Substitutions in a minibinder against the ribonuclease P protein component

The target is the protein component of ribonuclease P, a tRNA-processing enzyme, from Actinomycetes. Its site is an arginine- and lysine-rich surface of strands, helices and loops, with some nonpolar side chains among the charges.

Target sequence: MLAQQHRMRASAQFSATTRSGARSGRRNLVLYTAKTGEEPTIIGFIVSKAVGNAVTRNKTKRRLRDIIAPFVAENPTGYRVVVRALPPAASAPYTDLETDLTSALATTLKKLGATAREEL

Starting sequence of the 91-residue binder: DMEAEIEAARDRVIAAVSLDTPPDDAFEVFERQLRRILRKYFGEAEEEEEDEEVYERVMDTMAEAEAAFMSELYAKKARLKAEATGEPPSQ

Predicted starting complex, target first:
Amino acid sequence: MLAQQHRMRASAQFSATTRSGARSGRRNLVLYTAKTGEEPTIIGFIVSKAVGNAVTRNKTKRRLRDIIAPFVAENPTGYRVVVRALPPAASAPYTDLETDLTSALATTLKKLGATAREEL
Amino acid sequence: DMEAEIEAARDRVIAAVSLDTPPDDAFEVFERQLRRILRKYFGEAEEEEEDEEVYERVMDTMAEAEAAFMSELYAKKARLKAEATGEPPSQ
């Protein structure tokens, strides 16, 4: 379960992360990652009504929160991550969501590292 | 109209996909075009927190468009892979 200090709440944080963060798309989700230095890592979820009814959206959000919790435990500072569920996520097996989220996250982290190395 | 512009952008980006195209490269091109189209029809809805109905329409439209794009992207990559490995070339 994701602790309160790690939950993204402000709309401006969502907007900034999705506008300028590194991004990666998969069948079930789109993931955005920004690096923030030493601020607490915060995670936001966007699960629109296109995904389903309230029960389905809450279940989807809970699964995604559970999947990303190990990343937050290993990286308690330095990142803002937004996970946007796509409609197929509503019926996807948990393992497909886990594969999509972890691979998309790894890709965005690689992009952030590559951008930093291109500075000269 | 907006839906026609989204479909056209999707078709254009998908048409350019080859076996060598990384999926995220195609996604980033499509997402940039999709955001431009949404901005044209809805304005800067991300800055208008008071307009919940517009925000929800933008988020739903984006999710549906991206799901359709990702579905077609992976379907095309699967077809290209099958053509390269599973079906004989025409002689």
């Amino acid at each position: 379960m994701l602790a309160q200090q790690h939950r993204m709440r402000a709309s401006a944080q969502f907007s900034a992360t999705t506008r300028s963060g590194a991004r990666s798309g998969r069948r079930n989700l789109v993931l955005y990652t920004a690096k923030t230095g030493e601020e607490p890592t915060i995670i936001g979820f966007i699960v629109s009504k296109a995904v389903g009814n309230a029960v389905t959206r809450n279940k989807t959000k809970r699964r995604l929160r559970d999947i990303i919790a190990p990343f937050v435990a290993e990286n308690p500072t330095g990142y803002r991550v937004v996970v946007r569920a796509l409609p197929p996520a509503a019926s996807a097996p948990y393992t497909d969501l886990e594969t999509d989220l972890t691979s998309a996250l790894a890709t965005t982290l690689k992009k952030l590292g590559a951008t930093a190395r291109e500075e000269l | 109209d907006m839906e026609a512009e989204i479909e056209a952008a999707r078709d254009r980006v998908i048409a350019a996909v080859s076996l060598d195209t990384p999926p995220d490269d195609a996604f980033e091109v499509f997402e940039r075009q999709l955001r431009r189209i949404l901005r044209k029809y809805f304005g800067e809805a991300e800055e208008e927190e008071e307009d919940e109905e517009v925000y929800e329409r933008v988020m739903d439209t984006m999710a549906e468009a991206e799901a359709a794009f990702m579905s077609e992207l992976y379907a095309k990559k699967a077809r290209l892979k099958a053509e390269a490995t599973g079906e004989p070339p025409s002689q």

Binder helix 2 faces target Arg23 to Arg26, Val30, Tyr32 and Lys111, while helix 3 reaches target Gly25 to Arg27, Ser48 to Ala50, Arg84 and Pro87. All structures and binding outcomes are computational estimates, not measurements. Each variant is made from and compared with the current lead, initially the starting design.

1. The E31N variant is predicted to reduce binding greatly. In the current lead, binder Glu31 forms a salt bridge with target Arg23 and a hydrogen bond with target Tyr32. The variant cannot be placed reliably, plausibly because the shorter, neutral asparagine cannot serve both partners.

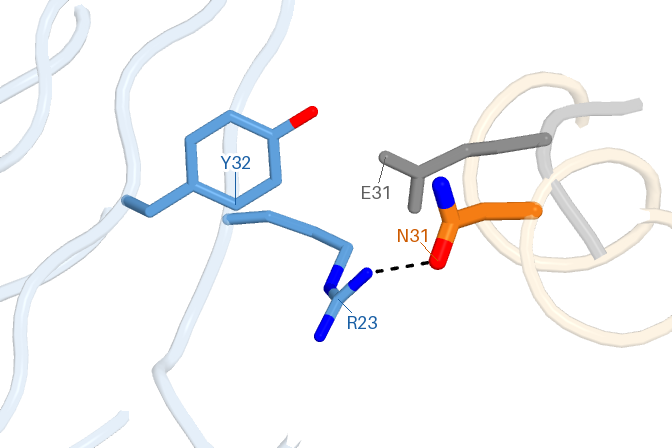
E31N beside target Arg23 and Tyr32, with the old side chain gray, the new one orange and target residues blue. The close-ups each come from a single predicted structure, whose polar contacts are dashed; the text counts only contacts that most of the models share.

2. With F27N/E56W, the binder is expected to grip the target far worse. The substitutions remove an aromatic ring lying against target Gly25 and Val30 and a carboxylate paired with target Lys49. No dependable complex emerges, and the two effects cannot be separated.

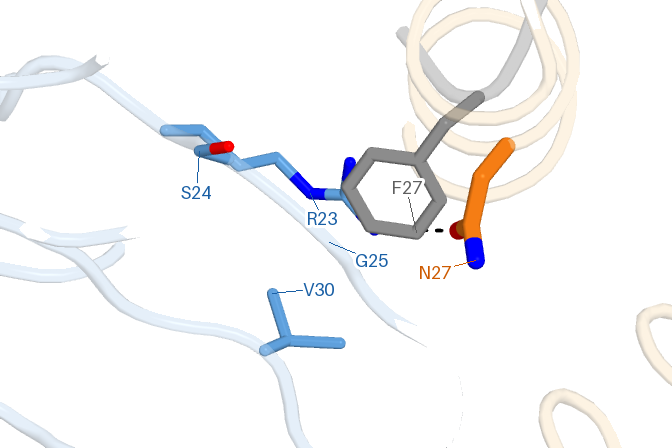
F27N with target Gly25 and Val30.

3. Against the current lead, E46G/A63Q likely loses heavily on predicted binding. Binder Glu46, in a loop, only grazes target Ser15, and binder Ala63 sits close to target Ser48, Ala50 and Arg84 to Pro87. Glutamine may crowd that space, but the variant's placement is uncertain and the glycine may contribute.

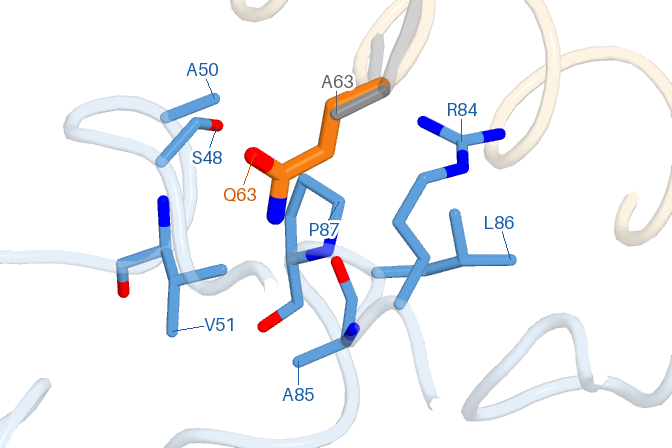
A63Q laid onto the earlier design's pose, near target Ser48 and Arg84 to Pro87.

4. Should E28D be adopted, the target is predicted to be held more weakly. Binder Asp28 keeps the contacts with target Arg23 and Lys111 and even adds a salt bridge to Arg23. Binder Arg32 now lies near that arginine and may repel it, but the contacts do not clearly explain the loss.

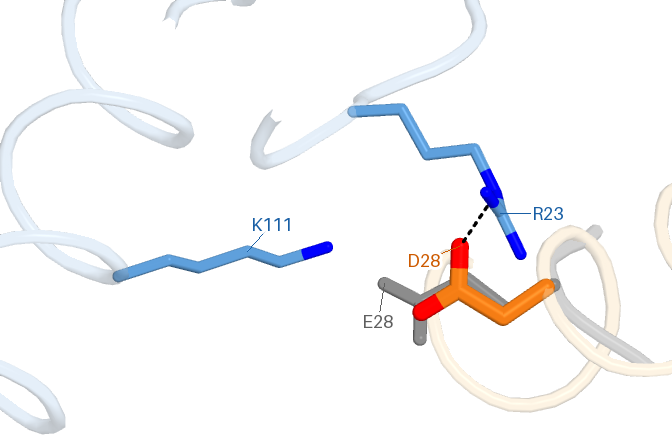
E28D with target Arg23 and Lys111.

5. The E31I/D60V variant sharply reduces computed binding. Binder Glu31 bonds to target Arg23 and Tyr32, and binder Asp60 hydrogen-bonds to target Ser48 and the backbone of Lys49 and Ala50. Nonpolar side chains can make none of these bonds, which may be why no reliable binding mode appears.

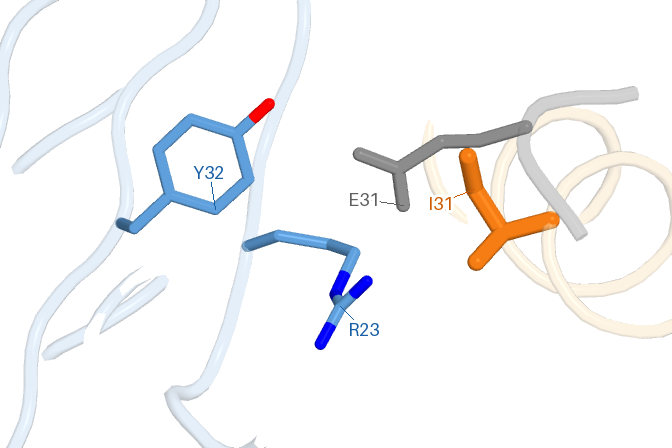
E31I with target Arg23 and Tyr32.

6. With D24T/Y74E, the modelled grip is far worse. Binder Asp24 hydrogen-bonds to target Ser24 and Gly25 and pairs with target Arg26 and Lys111, while binder Tyr74 rests on target Arg27. Losing either the charge or the ring could matter, and the variant's position is too uncertain to say more.

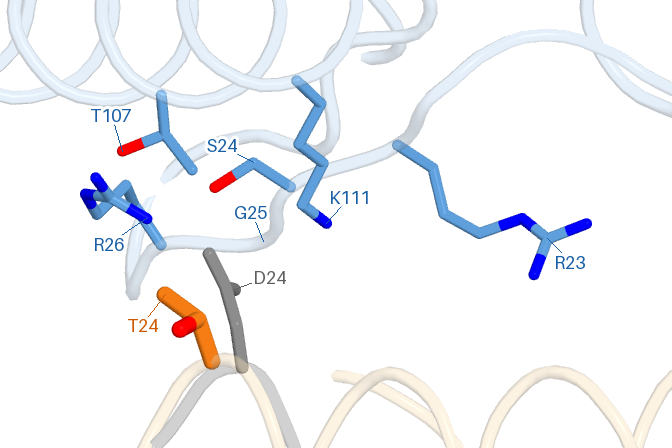
D24T with target Ser24, Gly25, Arg26 and Lys111.

7. Against the current lead, E56A likely loses on predicted binding. Binder Glu56 forms a salt bridge with target Lys49, whereas alanine makes no lasting contact. This single substitution suggests that the charge pair is useful.

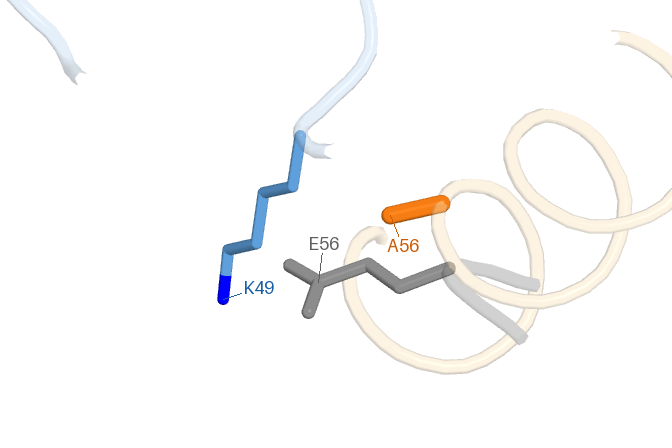
E56A with target Lys49.

8. Should M59Q be adopted, the target is expected to be held more tightly. Binder Met59 only brushes target Ile46 and Ser48, but Gln59 lies against Ile46 and hydrogen-bonds to target Arg84. Its short carbon chain and amide tip appear to suit this mixed patch. Although binder Asp24 loses its salt bridge to target Arg26, the variant becomes the current lead.

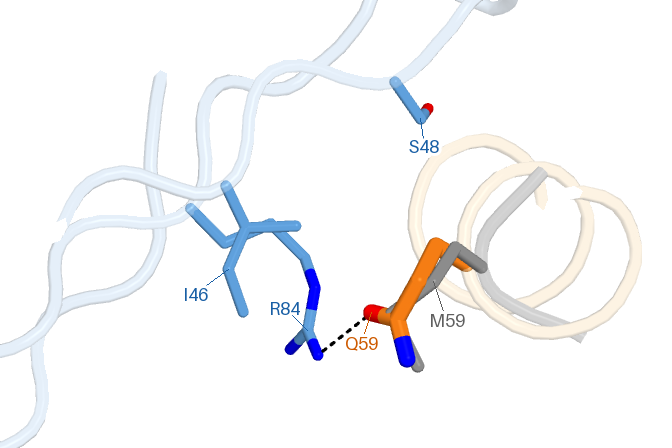
M59Q with target Ile46, Ser48 and Arg84.

9. The D1N/A67G variant improves predicted binding, and both substitutions are carried forward. Binder position 1 has no stable target contact in either form. Binder Gly67 touches target Leu86 and Pro87 less than alanine does, while binder Met70 gains contact with Leu86. Removing the methyl group may let helix 3 settle differently, although neither substitution is tested alone.

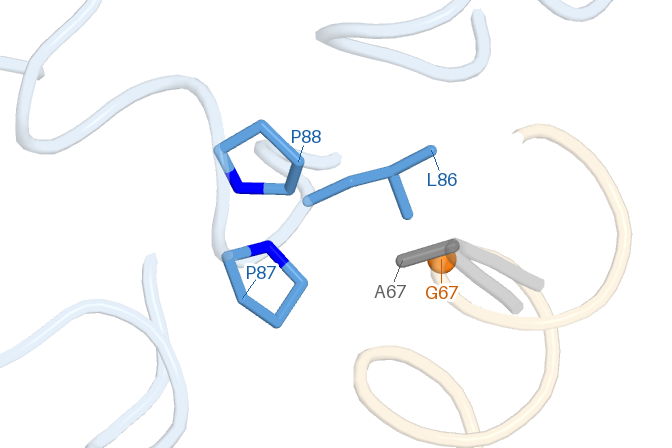
A67G with target Leu86, Pro87 and Pro88.

10. With F27L/E64K, the binder is predicted to grip about the same, and the current lead stays. Binder Leu27 keeps the phenylalanine's contact with target Val30 but not with Arg23, and binder Lys64 meets target Ala50 as the glutamate does. A sizeable nonpolar side chain may therefore suffice at position 27.

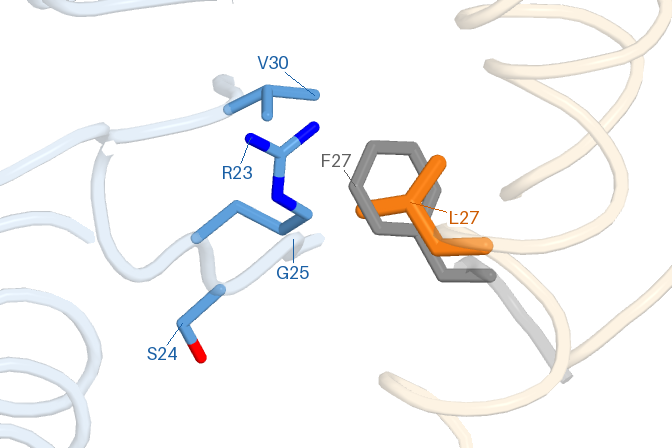
F27L with target Arg23 and Val30.

11. Against the current lead, R35P likely loses on computed binding. Binder Arg35 sits near the like charges of target Arg23 and Arg84, yet hydrogen-bonds to the backbone of target Thr18. Proline gives up that bond and may distort helix 2, where binder Glu31 no longer packs against target Tyr32.

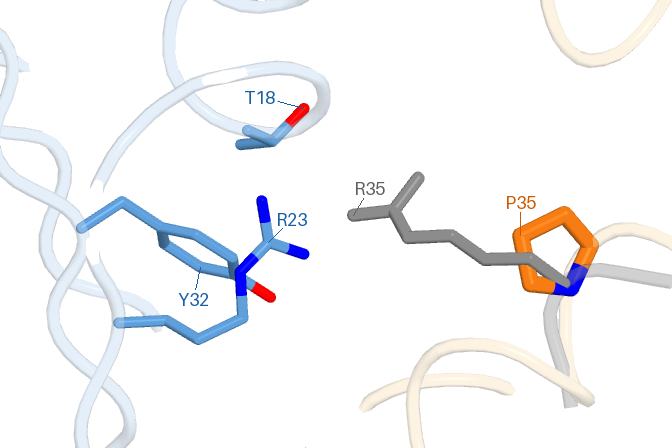
R35P with target Thr18, Arg23 and Tyr32.

12. Should A63D/E66T be adopted, the modelled hold is far weaker. Binder Asp63 gains a hydrogen bond to target Ser48 and a salt bridge to target Arg84. Binder Thr66 trades the glutamate's contacts with target Val30 and Arg84 for one with Leu86. Binder Gln59 leaves target Ile46, so the new bonds may come at the expense of fit.

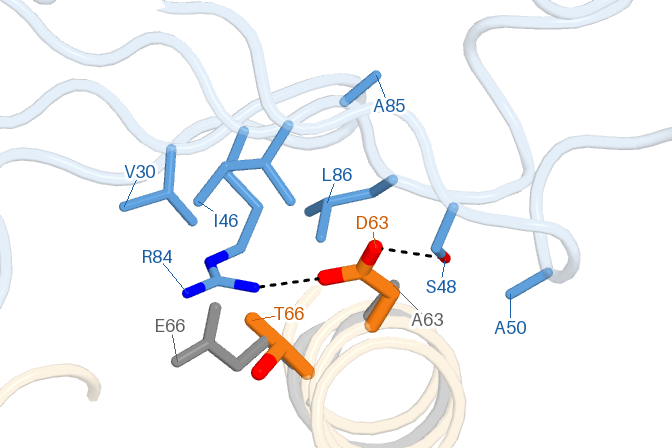
A63D/E66T with target Ser48, Arg84 and Leu86.

13. The E49P/E66I variant improves predicted binding and becomes the current lead. Binder Ile66 lies against target Leu86, and this nonpolar pairing may offset the lost contact with target Val30 and salt bridge to Arg84. Binder position 49 has no persistent target contact before or after, but proline could stiffen its loop, so the credit cannot be assigned.

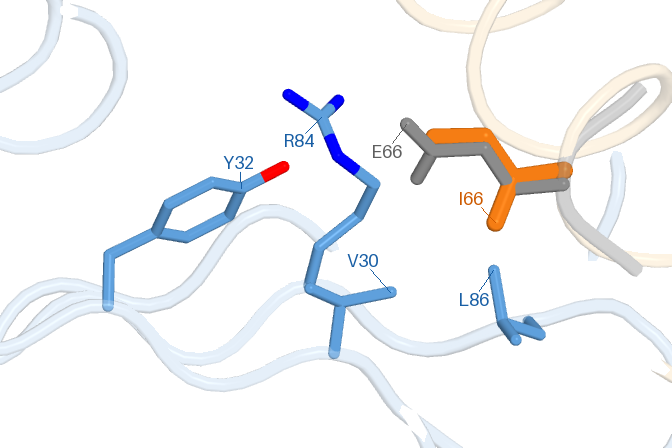
E66I with target Val30, Arg84 and Leu86.

14. With F27T/M70Y, the expected grip is far worse. Binder Thr27 loses target Val30 and scarcely reaches Arg23. Binder Tyr70 contacts Val30 and hydrogen-bonds to the backbone of target Gly25, but lacks the methionine's packing against target Arg26 and Leu86. Lost packing at either position could be responsible.

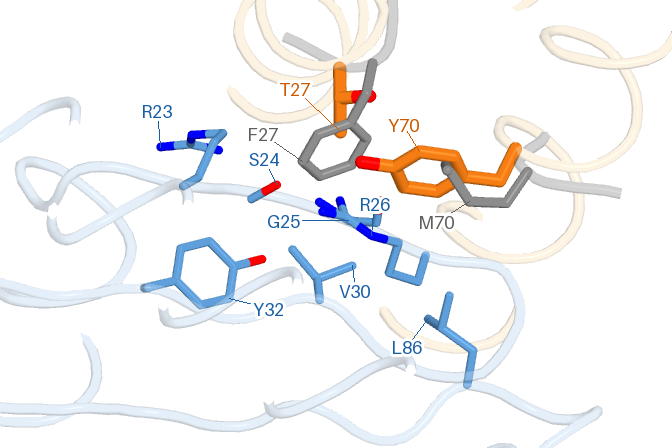
F27T/M70Y with target Arg23, Gly25, Val30 and Leu86.

15. Against the current lead, A63Y likely loses heavily on predicted binding. Binder Tyr63 presses on target Ser48, Ala50, Val51 and Ala85 to Pro87, where alanine makes only light contact. Meanwhile binder Gln59 loses target Ile46, and binder Asp60 loses its bond to the backbone of target Lys49. The ring probably wedges its neighbors away from the target.

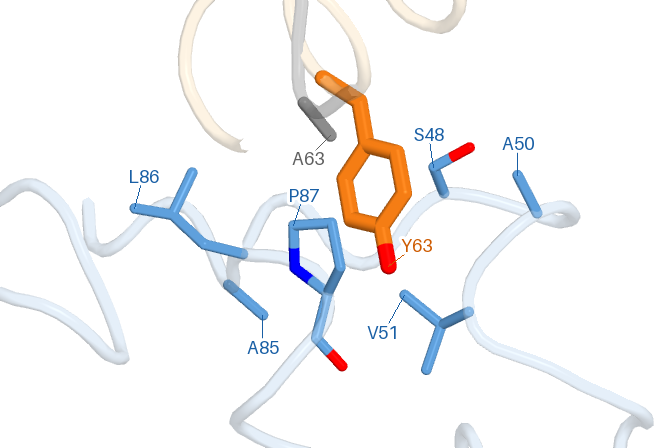
A63Y with target Ser48, Ala50, Val51 and Ala85 to Pro87.

16. Should L19E/E28Q be adopted, the target is predicted to be held about equally tightly, so the current lead stays. Binder position 19 makes no stable contact either way. Binder Gln28 still rests on target Arg23 but loses the salt bridge to target Lys111, suggesting that this charge pair is dispensable.

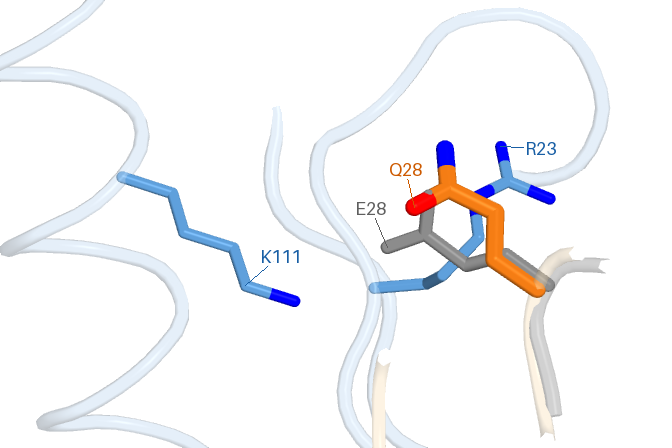
E28Q with target Arg23 and Lys111.

17. The E28D/A63N variant reduces computed binding. Here binder Asp28 loses target Lys111 and hardly meets Arg23, while binder Asn63 adds hydrogen bonds to target Ser48, Arg84 and the Ala85 backbone. E28D is already unfavorable alone in variant 4, so the asparagine's share is unclear, but its bonds do not rescue the pair.

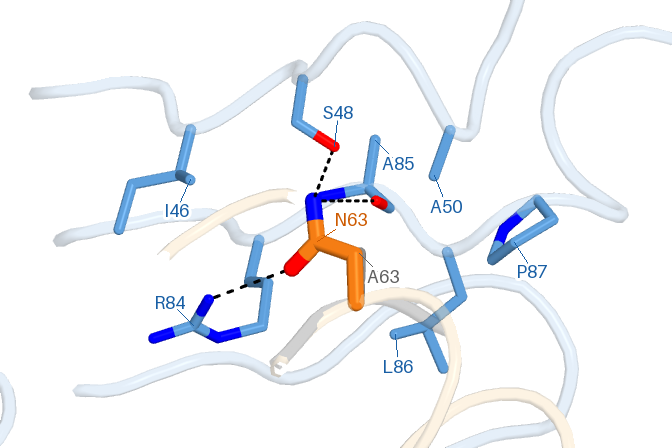
A63N with target Ser48, Arg84 and Ala85.

18. With E64R, the modelled grip is about the same, and the substitution is not kept. Binder Arg64 lies against target Ala50, as glutamate and lysine do, which suggests that charge matters little here.

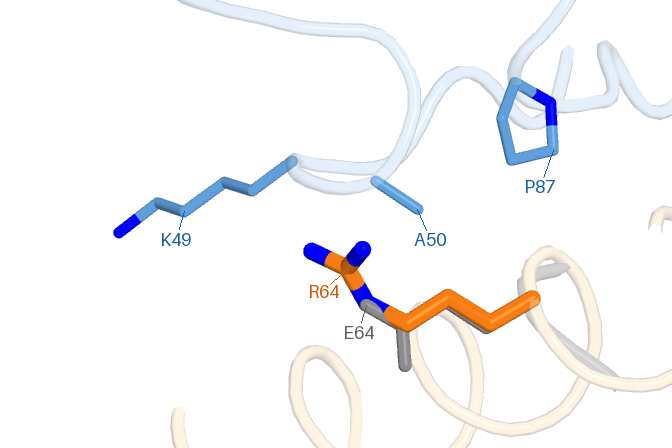
E64R with target Lys49, Ala50 and Pro87.

The best design overall is variant 13, which carries D1N/E49P/M59Q/E66I/A67G. It is predicted to bind far better than the starting design, with a confidently modelled interface.

Final sequence: NMEAEIEAARDRVIAAVSLDTPPDDAFEVFERQLRRILRKYFGEAEEEPEDEEVYERVQDTMAEAIGAFMSELYAKKARLKAEATGEPPSQ

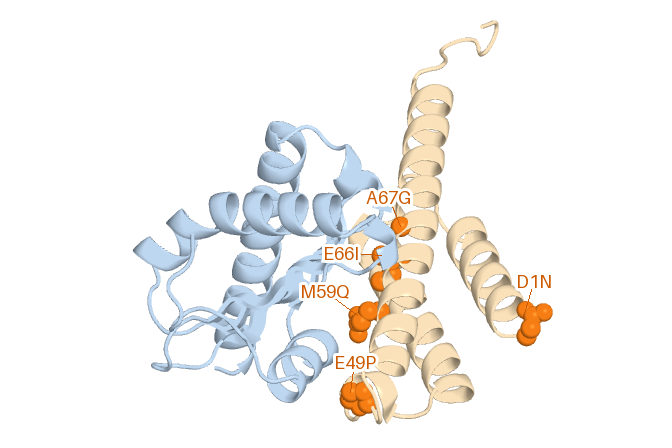
The final complex, with the target pale blue, the binder pale orange and side chains that differ from the start as orange spheres.

The predictions favor a binder that meets this basic site with well-placed acids. Binder Glu31 engages target Arg23 and Tyr32, and binder Glu56 pairs with target Lys49. Binder Asp24 and Asp60, which hydrogen-bond to target serines and backbone, also appear important, though each is replaced only alongside another residue. Charge seems less important at binder positions 64 and 28, where the latter does better with the length of glutamate or glutamine than with aspartate.

Between these polar anchors, the predictions favor glutamine at binder position 59, spanning target Ile46 and Arg84, and phenylalanine or leucine at position 27, against target Val30. Around target Leu86, the favored binder combination is Ile66, Gly67 and Met70, on evidence from paired substitutions. Binder position 63 is best left as small as alanine, since every variant enlarging it fares worse, even with added contacts. Also best avoided are small polar residues at position 27, proline at position 35 in helix 2, and new contacts that displace those of their neighbors.